Substitutions in a minibinder against a bacterial 8-oxo-dGTP diphosphatase

The target was a bacterial 8-oxo-dGTP diphosphatase: MKARKINKTVVAGLIQQDGRLLICQRSKKSSFAGKWEFPGGKIEAGESPRAALRRELSEELSIAAKVTKLRWRENYLYPGHTPLLLLFYVIQSYFGTPENKVFLDIRWVPIQDLLRYDFLSADLPLVAHLHSGEIILPNCFQRESAD

The starting design was a 68-residue minibinder: MTMAETVKMLHSIAREVLKKFKNPAHAEDFKPVFKVFLKYVRENRPSDEKLEKNVKSFLSDHEEDIKA

Structure prediction before any mutation:
């Protein structure tokens, strides 16, 4: 029997509406409790990255998301952890209203205010690029009409 | 009109659209999102027309996964 070491892959969604980005605060029970991140999670066996992200967003926020282009990729190693591959996808649209099911908090934050939040270390390069305007996200729209 | 009838309509629409997928194994990837639509129906009681339009619009956005 052959043992294989496999990097862990995490997917996350970038949801921008009218200059605001949806960010999430990690629960008190999690590693890095209280740090901020983009919503997402680990890919499970047999799952594509886009499928994993659709599943995570439905579980964490009760939204049905259209996952489109990979916008940012990061390799990261927290001391004492398995190496991570982080894949950040643009969310083009979603159905439903975001509901916080697992996080300590969720917020729609103006992109110019992102640096006020204590993000996970792995997310900092992306956060800096979003804040500087080096990365510009398309506007995400909510499919559900508020008639 | 009834919740049961609305659920049946949702499943029928989903089956019709999802059978067009290039890779049928990918259709299972959408199970979590159908739970979101069922929750929406329970909480908001949308008209059948509004629900159908929203479900079809969402599924159609995944056309790159659908057979030509």
């Amino acid at each position: 029997m052959k043992a294989r070491k496999i990097n862990k892959t995490v997917v996350a969604g970038l949801i921008q509406q009218d200059g605001r980005l949806l960010i999430c605060q990690r629960s008190k029970k999690s590693s890095f409790a209280g740090k901020w991140e983009f919503p997402g999670g680990k890919i499970e066996a047999g799952e594509s990255p886009r499928a994993a992200l659709r599943r995570e967003l439905s579980e964490e926020l009760s939204i049905a998301a259209k996952v489109t282009k990979l916008r940012w990729r990061e390799n990261y190693l927290y001391p004492g952890h398995t190496p991570l591959l982080l894949l950040f996808y643009v969310i083009q649209s979603y159905f439903g209203t975001p509901e916080n099911k697992v996080f300590l908090d969720i917020r729609w934050v103006p992109i110019q205010d992102l640096l006020r939040y204590d993000f996970l270390s792995a997310d900092l390069p992306l956060v800096a690029h979003l804040h500087s305007g080096e990365i510009i996200l398309p506007n995400c729209f909510q499919r559900e009409s508020a008639d | 009109m009834t919740m049961a009838e609305t659920v049946k309509m949702l499943h029928s629409i989903a089956r019709e659209v999802l059978k067009k997928f290039k890779n049928p194994a990918h259709a299972e990837d959408f199970k979590p999102v159908f739970k979101v639509f069922l929750k929406y129906v329970r909480e908001n009681r949308p008209s059948d027309e509004k629900l159908e339009k929203n479900v079809k619009s969402f599924l159609s956005d995944h056309e790159e996964d659908i057979k030509a």

Every structure and every effect on binding described here was computationally predicted, and none was measured.

The first trial put serine in place of the binder's Phe37, and predicted affinity fell relative to the parent, meaning the best design so far, here the starting one. Phe37, on helix 2, had rested against the target's Phe95, and with serine the binder could not be placed reliably. A small polar side chain probably could not cover that aromatic surface.

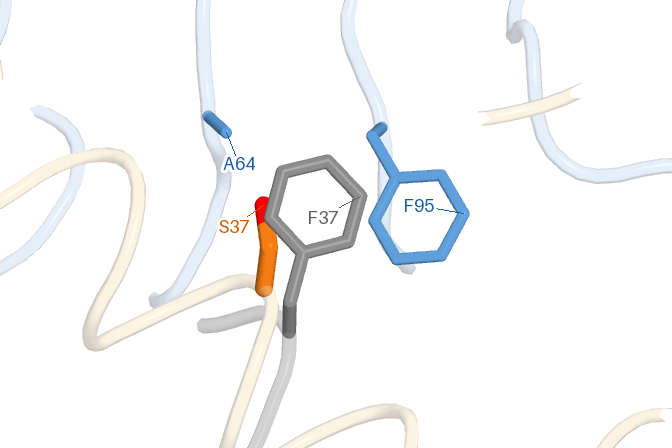
Serine (orange) in place of the binder's Phe37 (gray), laid onto the parent's pose, with the target's Ala64 and Phe95 in blue. Here and below, any dashes link polar atoms that lie close in one sampled model; the text follows the consensus of the predictions, so the two can differ.

Trial 2 combined glutamate in place of Lys39, glycine in place of Asp61 and aspartate in place of Glu64, and it underperformed in silico. The original residues had formed salt bridges with the target's Glu99, Arg143 and Arg50, respectively, and the variant had no well-defined binding mode. Reversing one charge, deleting another and shortening the reach of the third could each have contributed.

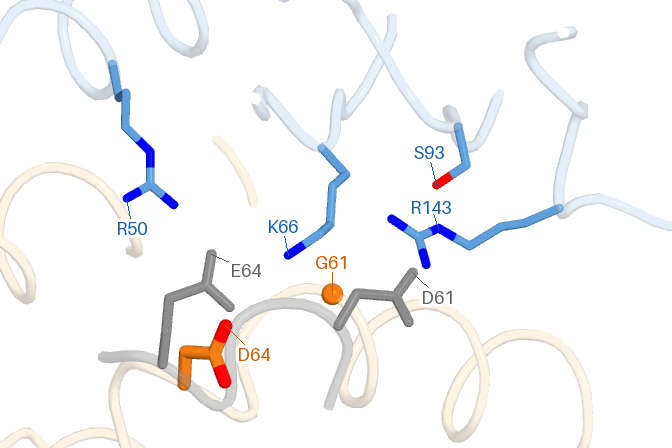
Glycine in place of Asp61 and aspartate in place of Glu64, on the parent's pose, near the target's Arg50, Lys66 and Arg143.

With phenylalanine in place of Val36, threonine in place of Phe37 and asparagine in place of Lys50, predicted affinity fell in trial 3. Val36 had nestled among the target's Ser58, Ser62, Ile63 and Ala64, while Lys50 had paired with its Asp147. The variant's placement was uncertain, so crowding at position 36, the missing ring at 37 and the lost charge all remained possible causes.

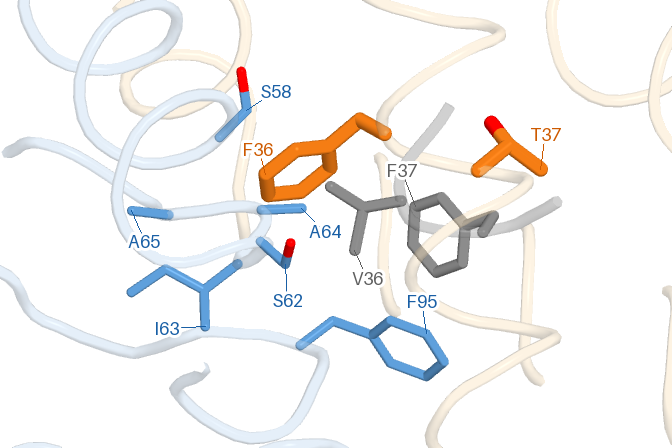
Phenylalanine in place of Val36 and threonine in place of Phe37, on the parent's pose, with the target's Ser58, Ser62, Ile63, Ala64 and Phe95.

Trial 4 introduced tyrosine in place of Val36, glutamine in place of Phe58 and methionine in place of His62. It underperformed the parent in silico. On helix 3, Phe58 had covered the target's Ala64 and Ala65, and His62 had leaned on its Lys66. No dependable complex emerged. Tyrosine may have been too bulky, or glutamine too polar for the alanine patch, but the effects could not be separated.

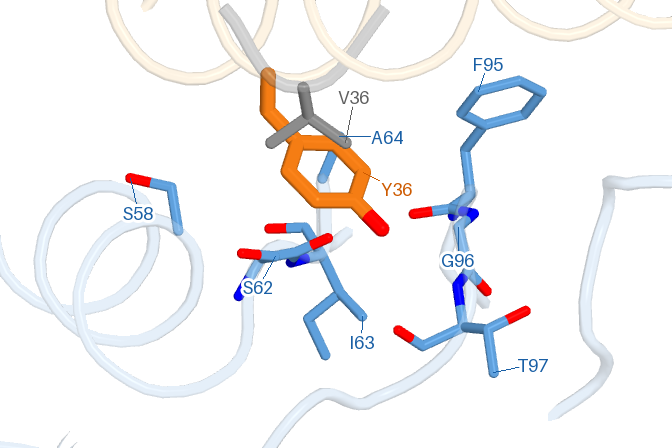
Tyrosine in place of Val36, on the parent's pose, among the target's Ser58, Ser62, Ile63 and Ala64.

Asparagine in place of Tyr40 made predicted affinity fall in trial 5. Tyr40 sat one helical turn from Phe37 and shared the target's Phe95 with it. The variant found no convincing position on the target, which suggested that a short amide was a poor stand-in for this second ring.

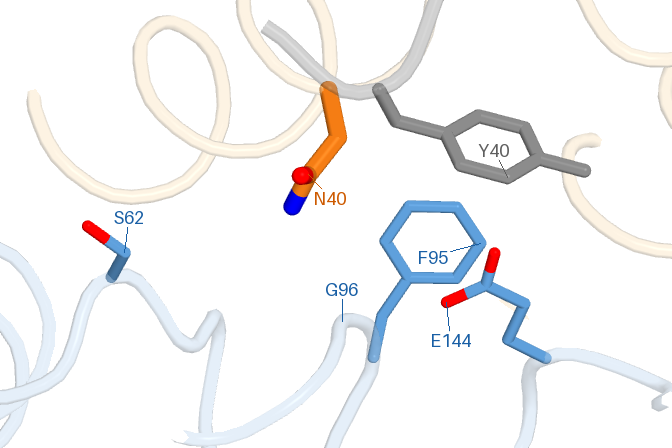
Asparagine in place of Tyr40, on the parent's pose, beside the target's Ser62, Phe95 and Glu144.

In trial 6, the design with glutamate in place of Val33 underperformed in silico. Val33, on helix 2, had made a nonpolar contact with the target's Ala64, and the variant's docking was unresolved. A carboxylate there would probably have had to shed water against a methyl group that offered nothing in return.

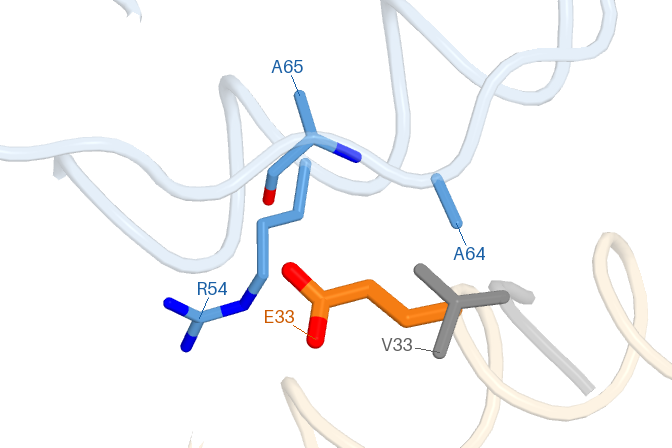
Glutamate in place of Val33, on the parent's pose, facing the target's Arg54, Ala64 and Ala65.

Trial 7 put glutamate in place of Phe30, and predicted affinity fell. The ring, on helix 2, had lain against the target's Arg54. An acid beside an arginine might have formed a salt bridge, but no trustworthy arrangement was found. The nonpolar bulk of phenylalanine apparently mattered more than a complementary charge.

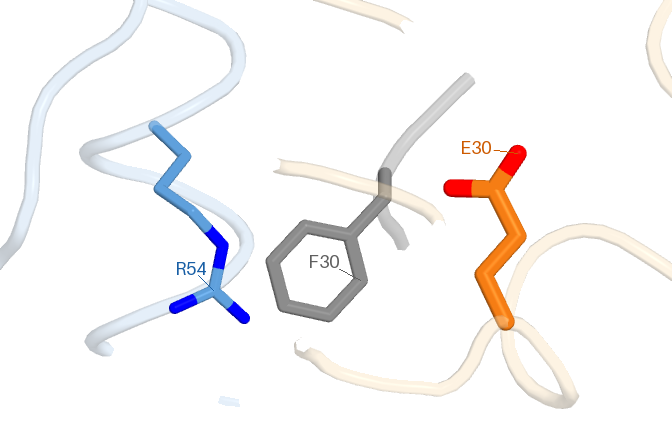
Glutamate in place of Phe30, on the parent's pose, next to the target's Arg54.

Tryptophan in place of Phe30, in trial 8, also underperformed in silico. Tryptophan often stacks well on arginine, yet here the contact with the target's Arg54 gave way to an ill-defined complex. Taken with the glutamate result, this suggested that the position needed the size and shape of phenylalanine.

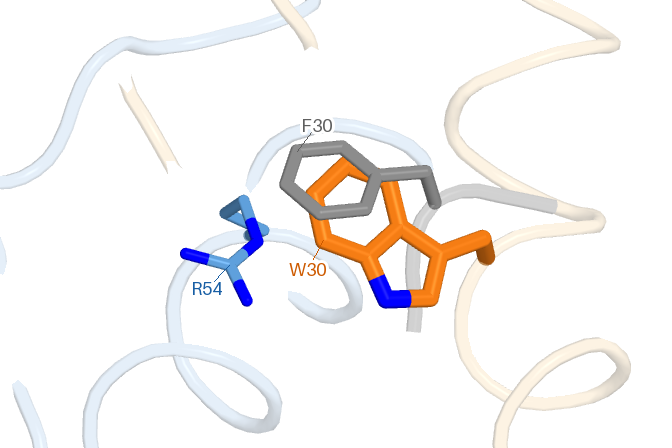
Tryptophan in place of Phe30, with the target's Arg54.

When trial 9 placed glutamate in place of Phe58, predicted affinity fell. The ring that had covered the target's Ala64 and Ala65 was gone, and the binder's orientation became uncertain. As at binder position 33, a charge seemed poorly suited to this small nonpolar patch.

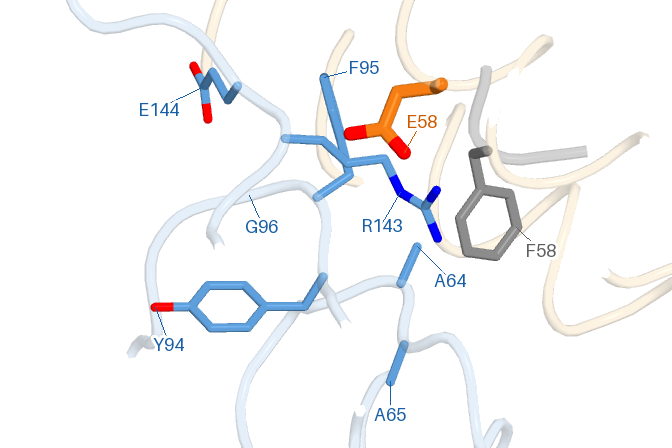
Glutamate in place of Phe58, on the parent's pose, near the target's Ala64, Ala65 and Phe95.

Trial 10 carried tryptophan in place of Val36, glutamine in place of Asn54 and valine in place of Phe58, and it underperformed in silico. Asn54, on helix 3, had been another neighbour of the target's Phe95, and the variant could not be docked with any certainty. Each aromatic at position 36 had now accompanied a loss, hinting at limited room, although none had been tested alone.

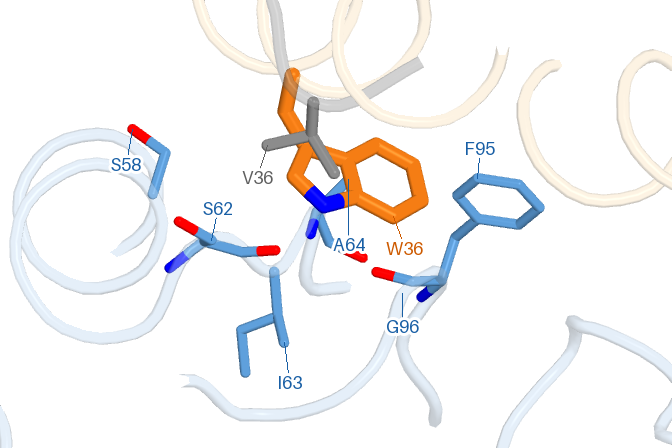
Tryptophan in place of Val36, on the parent's pose, with the target's Ser58, Ser62, Ile63 and Ala64.

Trial 11 put tyrosine in place of Asp29, and predicted affinity rose sharply. The aspartate, on helix 2, had touched the target's Ala51. The binder now shifted, and the tyrosine lay against the target's Glu44, Glu47 and Arg55 while hydrogen bonding to the backbone of its Ala45. The binder's Ala25 met the target's Gly46, its His26 hydrogen bonded to that glycine's backbone, and its Val33 reached the target's Ser58. Some contacts lapsed, including that of Phe30 with the target's Arg54.

The gain may have come from the new contacts, from removing a negative charge near an acidic loop, or from both. This design became the parent.

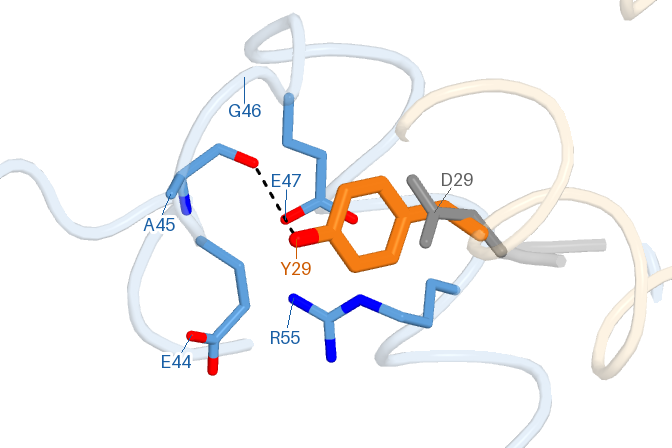
Tyrosine in place of Asp29, with the old binder laid onto the new pose, beside the target's Glu44, Ala45, Gly46, Glu47 and Arg55.

Valine in place of Asn54, with glutamine in place of both Ser60 and Glu64, underperformed the new parent in silico in trial 12. Val54 kept the contact with the target's Phe95 and added its Glu144. Ser60 and Glu64 had only grazed the target's Lys66 and Arg50, respectively, and neither glutamine held a lasting contact. Losing an acid near Arg50 may have mattered, but these small differences did not clearly explain the result.

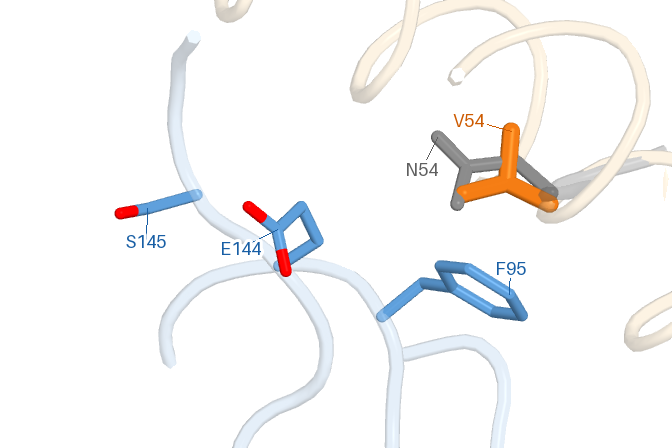
Valine in place of Asn54, with the target's Phe95, Glu144 and Ser145.

In trial 13, alanine in place of Phe37 made predicted affinity fall steeply. Without the ring against the target's Phe95, the binder no longer had a reliable placement, even with Tyr29 present. Since alanine is nonpolar and favors helices, this pointed to lost bulk as the problem it shared with serine.

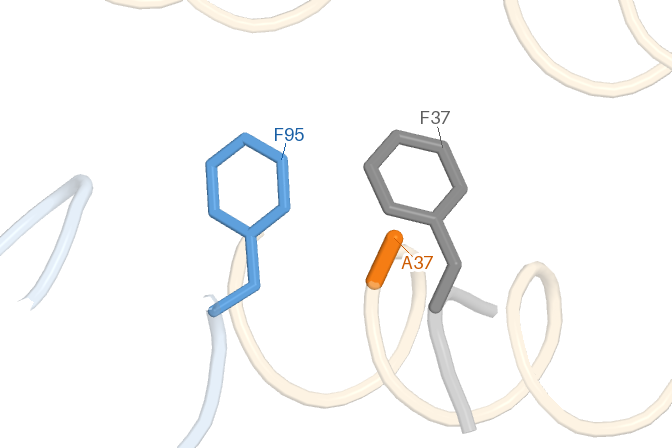
Alanine in place of Phe37, opposite the target's Phe95.

Arginine in place of Lys50 left predicted affinity essentially unchanged in trial 14, and the parent was retained. The lysine, on helix 3, had only brushed the target's C-terminal tail, whereas arginine lay against Glu144 and Asp147 in that tail and formed a salt bridge with the latter. An ion pair at a probably mobile, solvated chain end may have been worth little.

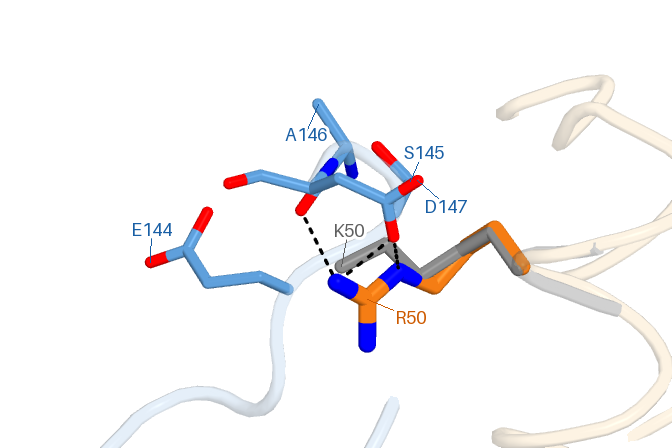
Arginine in place of Lys50, alongside the target's Glu144, Ser145, Ala146 and Asp147.

Trial 15, with serine in place of Ala25, underperformed in silico. The alanine, early in helix 2, had sat against the target's Gly46, while serine made only glancing contact with its Ala45. The binder's Val33 also lost the target's Ser58, and a new salt bridge from Asp61 to the target's Lys66 evidently did not compensate. A plain methyl group seemed to fit this loop better.

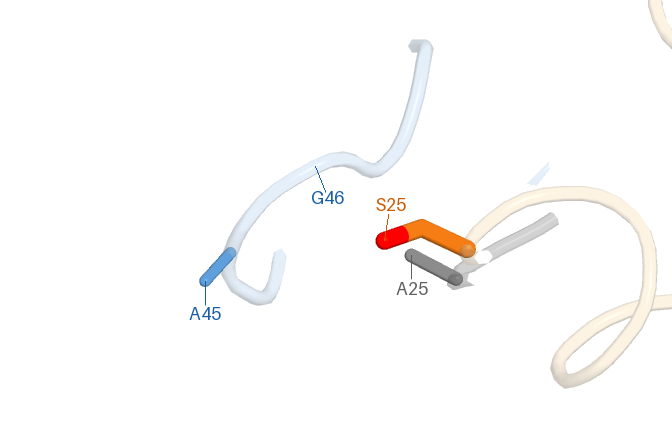
Serine in place of Ala25, by the target's Ala45 and Gly46.

Trial 16 brought histidine in place of Tyr29, phenylalanine in place of Tyr40 and leucine in place of Pro46. It roughly matched the parent in silico and was not carried forward. His29 kept tyrosine's contacts with the target's Glu44, Glu47 and Arg55 and hydrogen bonded to both glutamates. Phe40 stayed on the target's Phe95 and touched its Arg143, giving up tyrosine's hydrogen bond to that arginine's backbone, while Leu46, in a binder loop, reached the target's Ser145. Neither tyrosine appeared indispensable, though gains and losses could have cancelled.

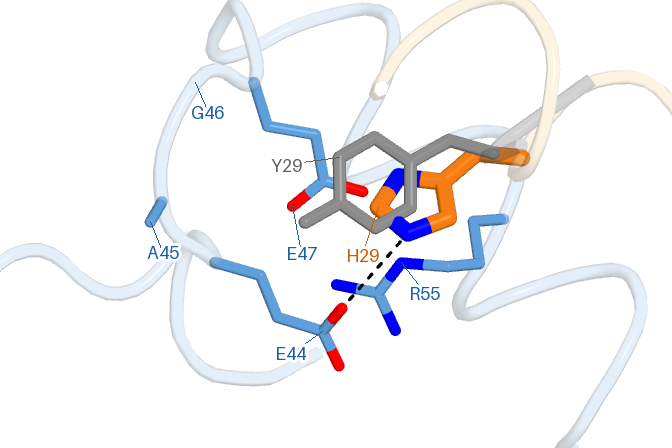
Histidine in place of Tyr29, with the target's Glu44, Glu47 and Arg55.

With proline in place of Phe37, isoleucine in place of Lys39 and glutamate in place of Asn54, predicted affinity fell a long way in trial 17. The substitutions altered two partners of the target's Phe95 and removed the salt bridge to its Glu99, and no credible complex remained. Proline could also have distorted helix 2, although the alanine result suggested that losing the ring was damaging enough.

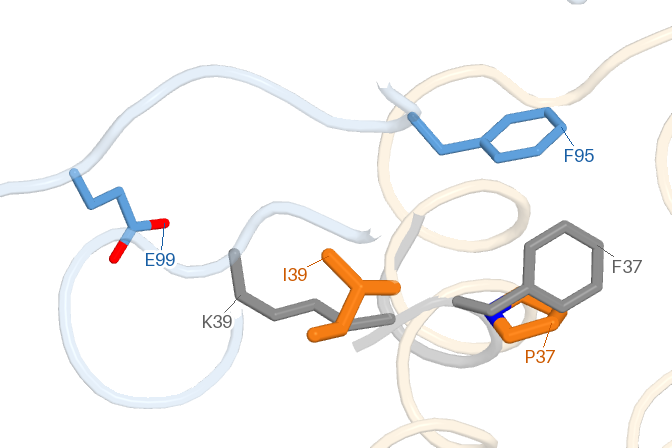
Isoleucine in place of Lys39 and proline in place of Phe37, on the parent's pose, with the target's Phe95 and Glu99.

Trial 18 combined valine in place of Phe37, phenylalanine in place of Tyr40 and leucine in place of Phe58, and it underperformed by a wide margin in silico. Val37 no longer reached the target's Phe95 and merely skimmed its Ala64. Phe40 and Leu58 both kept hold of Phe95 and picked up neighbouring contacts, but the binder's Ala25, Val33 and Ser57 lost interactions with the target's Gly46, Ser58 and Arg143, respectively. The loss was consistent with the other results at position 37, though this trial did not isolate it.

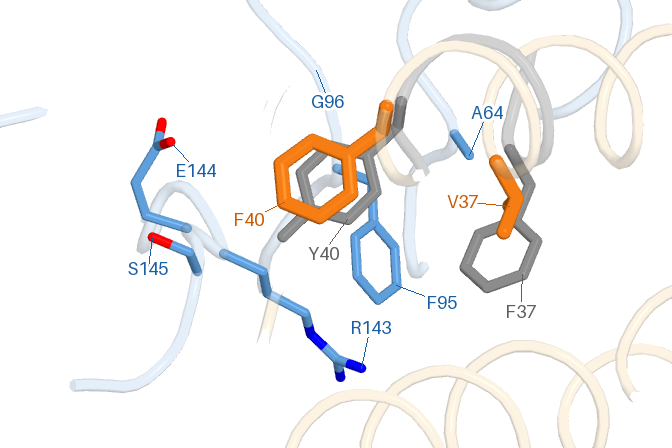
Phenylalanine in place of Tyr40 and valine in place of Phe37, with the target's Ala64, Phe95, Arg143 and Glu144.

Trial 19 combined glycine in place of Tyr29, arginine in place of Pro32 and isoleucine in place of Val36, and it outperformed the parent in silico. Gly29 made no persistent contact. Arg32 lay against the target's Arg55, as proline had, and despite that nearby like charge it formed a salt bridge with the target's Glu59. Ile36 retained the target's Ser58, Ser62 and Ile63 but not its Ala64. Elsewhere, the binder's Glu64 regained its salt bridge to the target's Arg50, while the binder's His26 and Asp65 lost hydrogen bonds to the target's Gly46 and Ser48.

The added salt bridges, the removal of a proline from helix 2 and a slightly larger aliphatic side chain could each have helped. Because the design did well without a ring at position 29, part of tyrosine's earlier benefit may have lain simply in displacing aspartate. All three substitutions were kept.

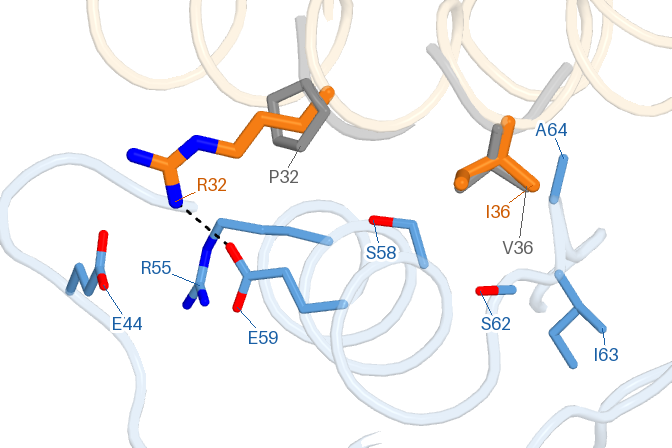
Isoleucine in place of Val36 and arginine in place of Pro32, with the target's Arg55, Ser58, Glu59, Ser62 and Ile63.

The design from trial 19 was the best overall and far outperformed the start in silico. It differed from the start by glycine in place of Asp29, arginine in place of Pro32 and isoleucine in place of Val36: MTMAETVKMLHSIAREVLKKFKNPAHAEGFKRVFKIFLKYVRENRPSDEKLEKNVKSFLSDHEEDIKA

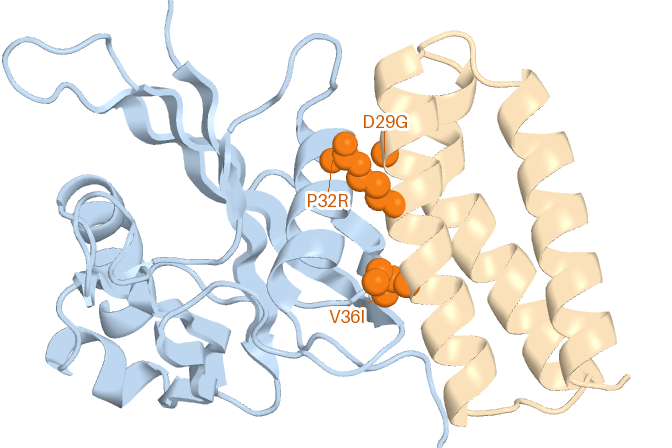
The whole final complex, with the target pale blue, the binder pale orange and the side chains that differ from the start as orange spheres.

The predictions favored a binder that surrounded the target's Phe95 and covered its Ala64 with nonpolar side chains. Phenylalanine at binder position 37 was the clearest requirement, supported by an aromatic ring at 40, valine at 33 and phenylalanine at 58. Valine or isoleucine suited position 36, and alanine at 25 suited the target's Gly46 loop. Phenylalanine was also preferred at 30, though it was tested only before the binder shifted.

Around that core, the favored design paired its Arg32 and Lys39 with the target's Glu59 and Glu99, and set its Asp61, Glu64 and Asp65 against the target's arginines 143, 50 and 54, although none of these pairs was tested alone. Binder position 29 did far better in silico with tyrosine than with aspartate, and it accepted histidine or glycine alongside other substitutions. The predictions argued against smaller side chains at 37, asparagine at 40, acids at 29, 30, 33 or 58 and, less certainly, aromatics at 36. An extra salt bridge to the target's tail brought no predicted gain.